# Substitutions in a minibinder against a RusA family endodeoxyribonuclease

The target was a RusA family crossover junction endodeoxyribonuclease, or possibly one domain of it.

Target sequence: MFQVHGLPTPQGSTRAFVVKGKPIITSTAKGLSAWRRLVADVAQDFAPEQPWEGPVGIDLHFGLPKPKSAPKTRRVWPDKRPDLDKLTRAVLDALTYVVFADDSQVVEIRATKDYGAPGVAVEVHRILDPAISSG

Starting binder: QPELRRVGRLDFPFDEEFLADLRRQGLEFRAYREPVRYKGEPPVDGIAVYVRPADVARFRRIRAAFRERRAQ

Predicted structure:
């Protein structure tokens, strides 16, 4: 398990190359490339020397900054943008080539978002065949 | 002769200042050019860094401090 501090940025609708600046590209969310690269950079400290192959599961817990208009003493859920699945997509893409070779290896996902310190807590685990693990 | 362990991939040329910091602090390392892949992006120039196993934790502390400075 590891923590990445920073503003979680959702994956946009485009799969094209993202270039910050003017020229040719999509309306991808500002800062997405920087966020994904930060996630990858932190993740490599905890990753295997070679990306895992075979099935993996992932647990993600996103913290998002609380809006100033939100009640100070009552719990409020972030039931607005950014969408949890798009936040998850950005992290899965960032972990590809670092923790695992292909995000098709991901066979289970648990993800949450809540107001709190901006960032994501990440855990990736291998899925072992019960018969092989004798456990 | 001590074995070196791969500790990370760094984006070239943005990491030349970081490599200079490693040298200034006297950390023994080898660095090799190696493309860095990010899903959905073209490969970028990068550097793979290798250090002694005993220096892995020190490398990671230095890298973490560098990330904090770069984040601005």
């Amino acid at each position: 398990m590891f923590q990445v501090h920073g503003l979680p940025t959702p994956q946009g609708s485009t799969r094209a190359f993202v270039v910050k600046g003017k020229p040719i590209i999509t309306s991808t969310a500002k800062g997405l490339s920087a966020w994904r690269r930060l996630v990858a950079d932190v993740a490599q400290d905890f990753a295997p020397e070679q990306p895992w192959e075979g099935p993996v599961g992932i647990d993600l817990h996103f913290g998002l900054p609380k809006p100033k208009s939100a009640p100070k003493t009552r719990r409020v859920w972030p039931d607005k943008r950014p969408d949890l699945d798009k936040l998850t997509r950005a992290v899965l893409d960032a972990l590809t080539y670092v923790v695992f070779a292909d995000d098709s290896q991901v066979v289970e996902i648990r993800a949450t978002k809540d107001y709190g310190a901006p960032g994501v807590a990440v855990e990736v685990h291998r899925i072992l065949d019960p018969a092989i693990s004798s456990g | 002769q001590p074995e070196l362990r791969r500790v990370g991939r760094l984006d070239f040329p943005f990491d030349e200042e970081f490599l200079a910091d490693l040298r200034r602090q006297g950390l023994e390392f080898r660095a090799y050019r190696e493309p860095v892949r990010y899903k959905g992006e073209p490969p970028v120039d990068g550097i793979a860094v290798y250090v002694r196993p005993a220096d892995v934790a020190r490398f990671r502390r230095i890298r973490a401090a560098f990330r904090e400075r770069r984040a601005q």

All structures and changes in binding here were computed, and none was measured.

## Strand 1 and helix 2

The first step made two substitutions in the binder, V7L in strand 1 and R67D in helix 2, and was predicted to destabilize the complex severely. The variant could not be placed reliably on the target. V7 had only grazed the target's Q44 and D45, whereas R67 had formed salt bridges with target D41 and D45 and lain against L38, D41 and V42. An aspartate facing two other aspartates was the likelier problem, although V7L was not tested separately. The starting design remained the template, meaning the best design so far, on which the next step was built.

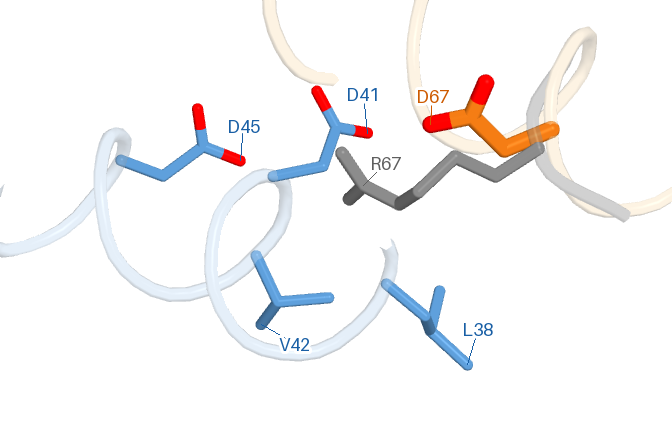
R67D overlaid on the earlier pose by target L38, D41, V42 and D45, with the old side chain gray, the new one orange and target residues blue. Only one of the repeated predictions is pictured each time, with dashes for its possible hydrogen bonds; a bond that most other predictions lack is treated as absent in the text.

D11E, in strand 1, yielded a binder predicted to grip the target more firmly. Both the aspartate and the glutamate formed a salt bridge with the target's R37, so the contacts alone did not explain the gain. The extra methylene may have let the carboxylate meet the arginine with less strain. E11 was carried forward.

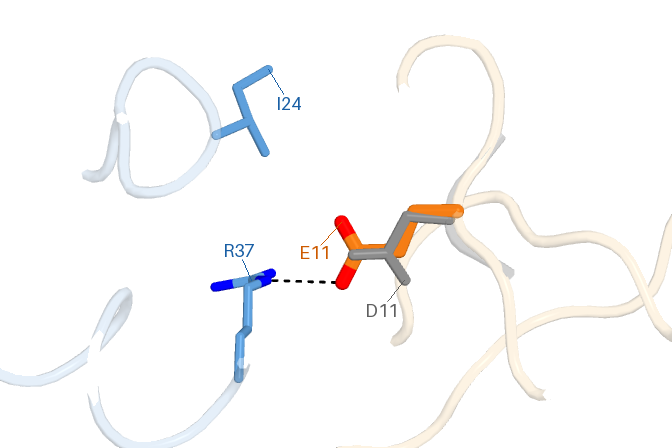
D11E with target I24 and R37.

After R67W, the modelled interface was far less stable. Besides its salt bridges to target D41 and D45, the arginine had hydrogen-bonded to the backbone of D41 and rested on L38 and V42. With tryptophan there, no dependable binding mode emerged. This step isolated position 67 and suggested that a large nonpolar surface could not replace a flexible, positively charged side chain. The template kept R67.

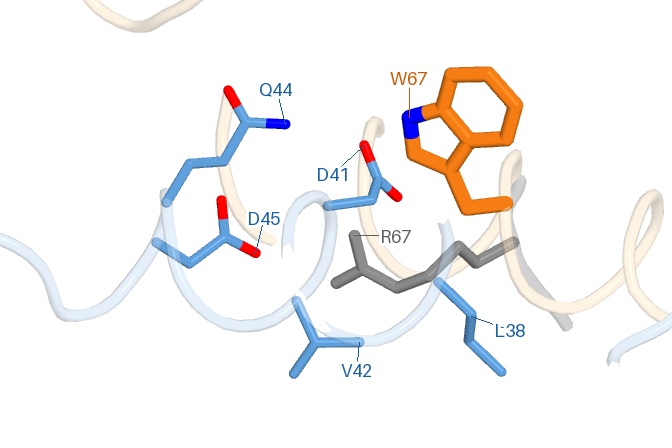
R67W overlaid on the earlier pose by target L38, D41, V42, Q44 and D45.

## Helix 1, the following loop and helix 2

Q25H in helix 1, together with L27I in the following loop, appeared to boost predicted binding. Neither position touched the target consistently before or after, but the binder settled differently. Its Y38 came to rest on target L32, and its R60 gained a hydrogen bond to the backbone of target A47. Binder R63 switched its salt bridge from target D41 to D45, while binder E41 lost its bridge to target R37. The effect was presumably indirect, perhaps through the binder's own packing, and could not be assigned to either substitution. Both entered the template.

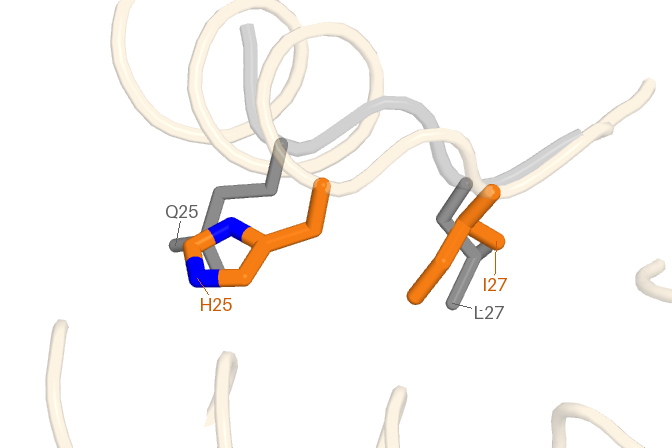
Q25H and L27I, with the old binder overlaid on the new pose and no target residue near enough to draw.

Applied to that template, R63K with R67L strongly disfavored binding in the prediction, leaving no trustworthy arrangement of the complex. R63 had lain against target Q44 and paired with D45, and R67 had paired with both D41 and D45. Lysine kept the charge at 63, though with fewer hydrogen-bond donors, while leucine at 67 could offer only nonpolar contact. Given the tryptophan result, losing R67 might have been enough, so the step said little about K63. Neither substitution was kept.

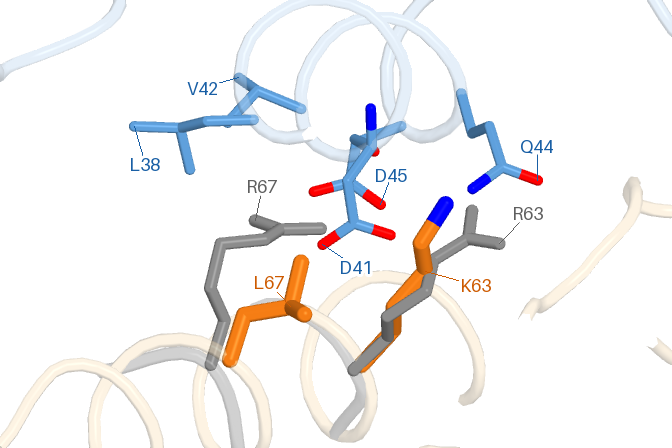
R67L and R63K overlaid on the earlier pose by target L38, D41, V42, Q44 and D45.

## Strand 1 and the loops

Introducing G8V and R52L gave a predicted affinity that was essentially conserved. In strand 1, valine supplied a side chain to lean on target Q44, which glycine had only brushed. Loop position 52 stayed clear of the target. Meanwhile, binder R63 gained a salt bridge and a hydrogen bond to target D41 and fitted against D45, as binder R67 gave up its hydrogen bond and close packing with D41. This looked more like a redistribution of contacts than a net gain, and the template was unchanged.

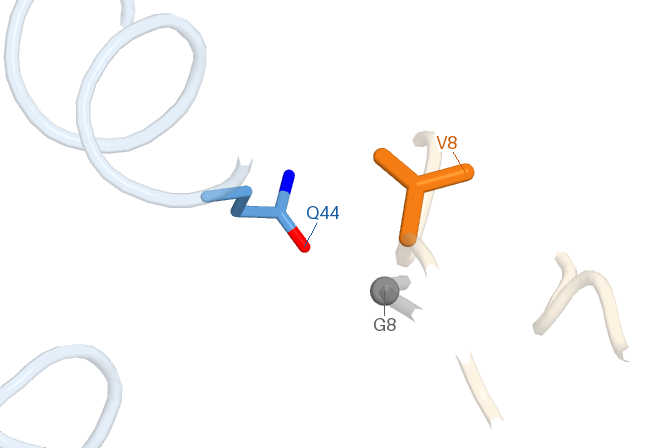
G8V with target Q44.

The strand 1 pair R6K and E11K was predicted to destabilize the complex greatly. R6 had lain against target E49 and made a backbone hydrogen bond with it, but K6 hardly reached that residue. K11 put a positive charge beside target R37, where there had been a salt bridge. The binder moved, and its Y38 left target L32. Binder E41 and R63 regained their bridges to target R37 and D41, respectively, evidently without making up the loss. Repulsion at position 11 was a reasonable suspect, though R6K may have contributed. Both were dropped.

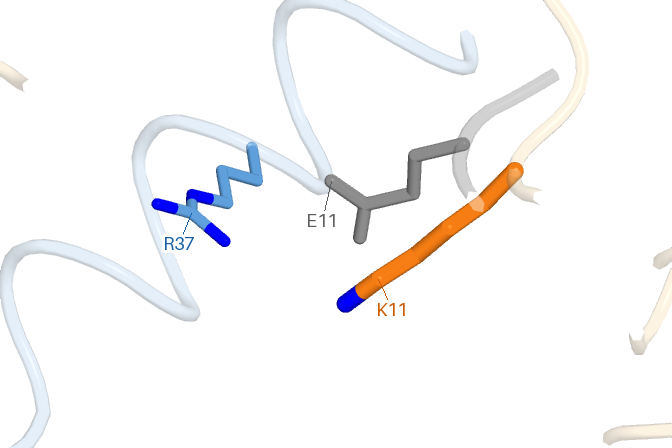
E11K by target R37, with the old binder overlaid on the new pose.

R9N yielded a binder expected to hold the target less firmly than the template did. The backbone hydrogen bond between position 9 and target Q44 survived, as a main-chain bond often can when the side chain changes. The shorter asparagine, however, no longer lay against Q44 as arginine had. That lost contact may have mattered in this template, which retained R9.

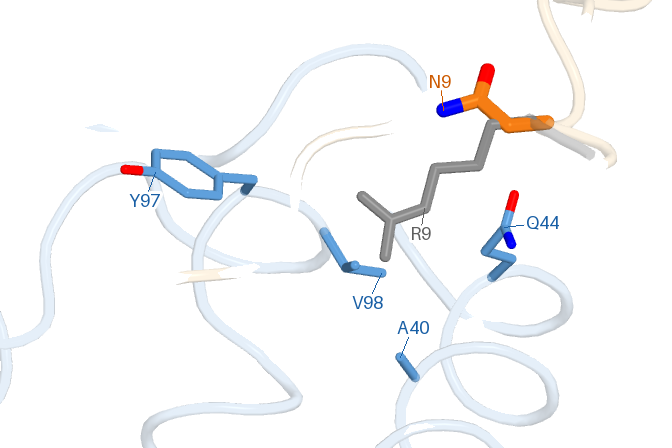
R9N with target A40, Q44, Y97 and V98.

With R6N, E41M, P42V and R63Q together, the computed interface was much less stable, and the binder found no well-defined position. The substitutions replaced R6, which had met target E49, and removed the charge with which R63 had paired with target D45. The two loop residues had contributed little directly: E41 skimmed target G31, L32 and R36, and P42 had no lasting contact. Losing the arginines could have been costly, but so could freeing a loop that proline had restrained. The causes could not be separated, and none of the four was kept.

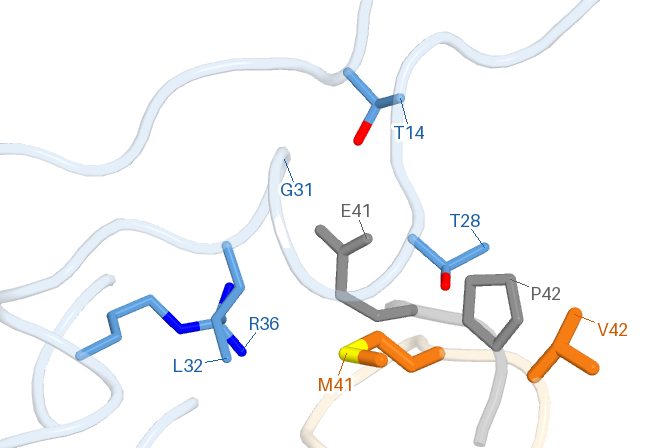
E41M and P42V overlaid on the earlier pose by target T14, T28, G31, L32 and R36.

The loop substitution Y38L appeared to compromise predicted binding badly. Tyrosine had rested on target L32, whereas leucine lay against target R37 instead. Farther away, binder R60 lost its hydrogen bond to the backbone of target A47. Hydrophobicity alone was apparently insufficient here, and the reach or flat face of the ring may have helped seat the whole binder. Y38 stayed.

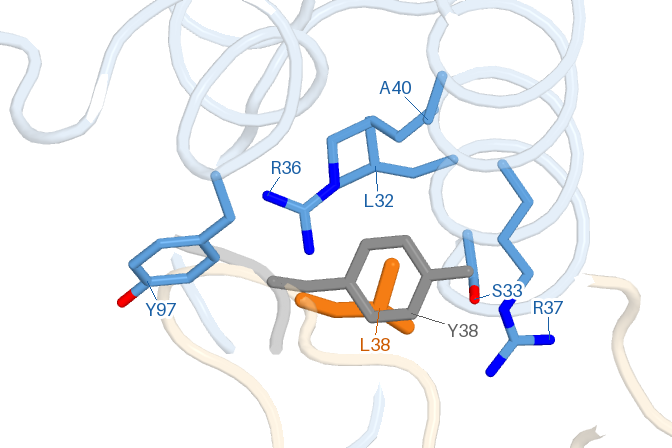
Y38L with target L32, S33, R36, R37, A40 and Y97.

Applied to the template, R9E disfavored binding in the model. Like asparagine, glutamate preserved the backbone hydrogen bond to target Q44 but lost the side-chain packing. The binder's own R37 also lost a hydrogen bond to target Y97. Since a neutral and an acidic replacement both fared worse, the missing packing fitted the results better than the new negative charge alone. The substitution was discarded.

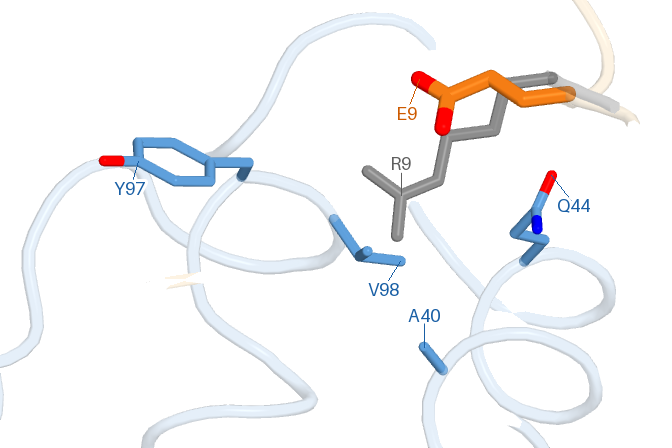
R9E with target A40, Q44, Y97 and V98.

F14L left the predicted affinity about where it had been. Neither side chain at this loop position made sustained contact with the target, so the interface apparently had little use for the ring. The template kept F14.

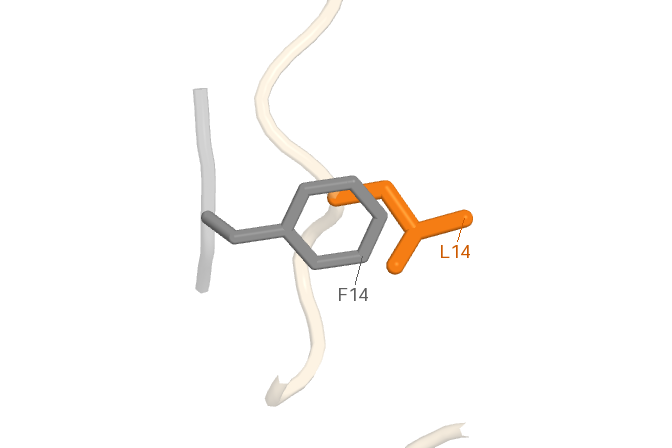
F14L, with no target residue near enough to draw.

## The strand and helix facing target residues 37 to 49

Combining E11K with R63M was predicted to destabilize the complex sharply, to the point that no credible docking remained. E11 had paired with target R37, and R63 had paired with target D45 while touching Q44. The variant thus removed the charges behind two separate salt bridges and would have set a lysine against an arginine. Either substitution might have done the damage, and both were left out.

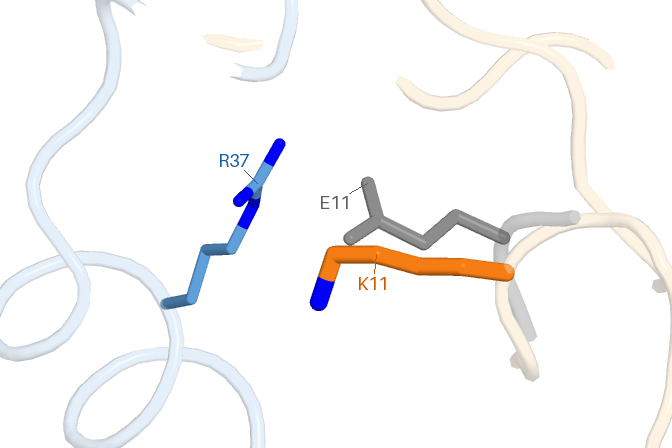
E11K overlaid on the earlier pose by target R37.

G8V alone yielded a binder predicted to grip about as firmly as the template. Valine again nestled against target Q44, and binder R63 again picked up a salt bridge and a hydrogen bond to target D41 as binder R67 lost some contact there. Binder R6 also gained a hydrogen bond to the backbone of target E49. The exchange between the helix arginines therefore did not require R52L, and it still brought no clear benefit. The template kept G8.

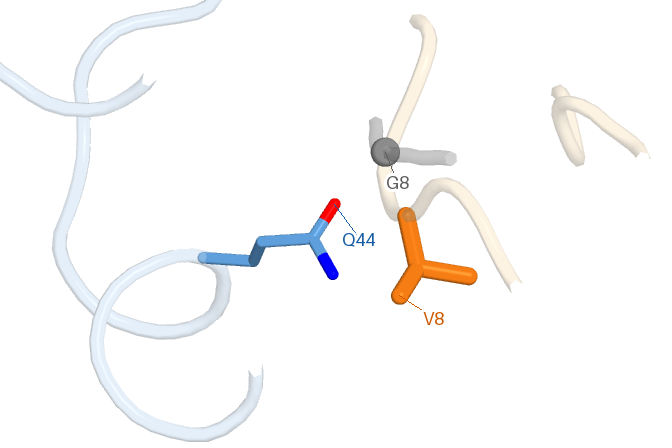
G8V with target Q44.

After G8V, R9N, F14L and R52L were made together, the modelled interface was more stable. V8 lay against target Q44, N9 kept only the backbone hydrogen bond to it, and L14 and L52 remained away from the target. Binder R63 and R67 traded contacts at target D41 as before, and binder R60 added a hydrogen bond to the backbone of target Q44.

The earlier steps would not have suggested this, since R9N had been unfavorable alone and the others had been neutral. One possibility was that V8 supplied the packing against Q44 that position 9 gave up, making the smaller residue acceptable. No single substitution could take the credit, and all four entered the template.

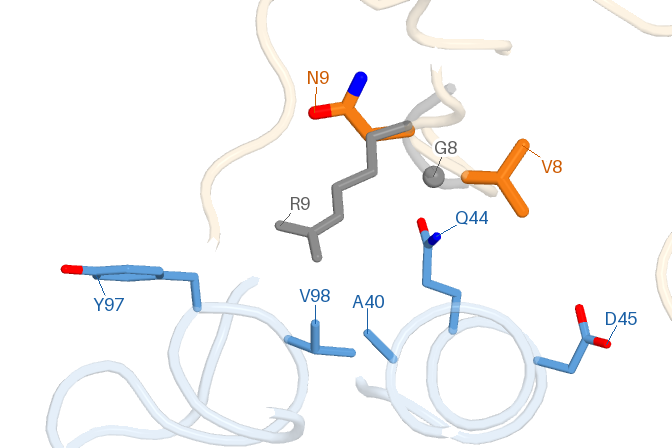
R9N and G8V with target A40, Q44, D45, Y97 and V98.

The strand 1 set R5E, V8K, N9Q and E11T appeared to weaken predicted binding drastically. R5 had rested on target E49, but E5, now of the same charge, made no persistent contact. K8 only grazed target Q44 and D45, Q9 lost the backbone hydrogen bond to Q44, and T11 could not maintain the salt bridge to target R37. As the binder repositioned, its Y38 left target L32 and its R60 lost hydrogen bonds to target Q44 and A47, although its E41 paired with target R37 again. The strand seemed to have largely let go, and none of these substitutions was adopted.

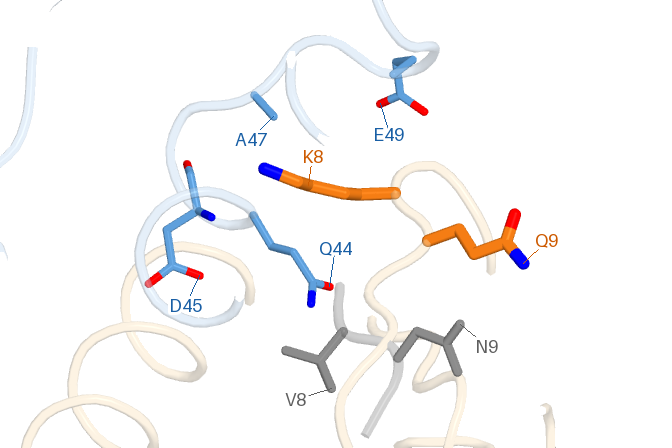
V8K and N9Q by target Q44, D45, A47 and E49, with the old binder overlaid on the new pose.

## The interface as a whole

The best design overall carried G8V, R9N, D11E, F14L, Q25H, L27I and R52L. It was predicted to bind far better than the starting design, with a confidently modelled interface.

Final binder: QPELRRVVNLEFPLDEEFLADLRRHGIEFRAYREPVRYKGEPPVDGIAVYVLPADVARFRRIRAAFRERRAQ

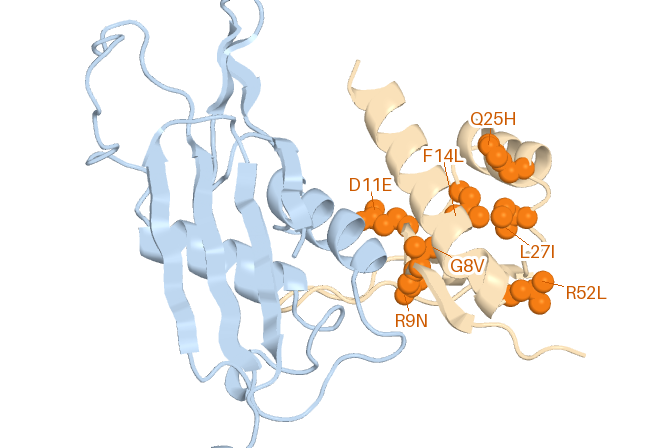
The whole final complex, with the target pale blue, the binder pale orange and side chains that differ from the start as orange spheres.

The predictions favored a binder that met the target's acidic D41 and D45 with arginines at 63 and 67, while R60 hydrogen-bonded to the backbone of target Q44, D45 and A47. The evidence was most direct for R67, since R63 was only ever changed in combination.

Along strand 1, they favored glutamate over aspartate at 11, opposite target R37, along with a backbone hydrogen bond from position 9 to target Q44. Side-chain contact with Q44 also seemed useful, whether from R9 or, in the final combination, V8. Binder R5 and R6 met target E49, though neither was tested alone.

In the loop, tyrosine at 38 was preferred over leucine and lay against target L32. Binder R37 rested on target Y97, and binder K39 paired with target D93 and D103 despite the nearby R89. Those two binder residues were never substituted, so their importance was inferred from contacts only.

The changes to avoid, by these predictions, were acidic or hydrophobic residues at 67, leucine at 38, and shortening R9 with nothing else to contact target Q44. Removing the acid at 11 or the arginines at 6 and 63 also looked risky, although those changes always came with others.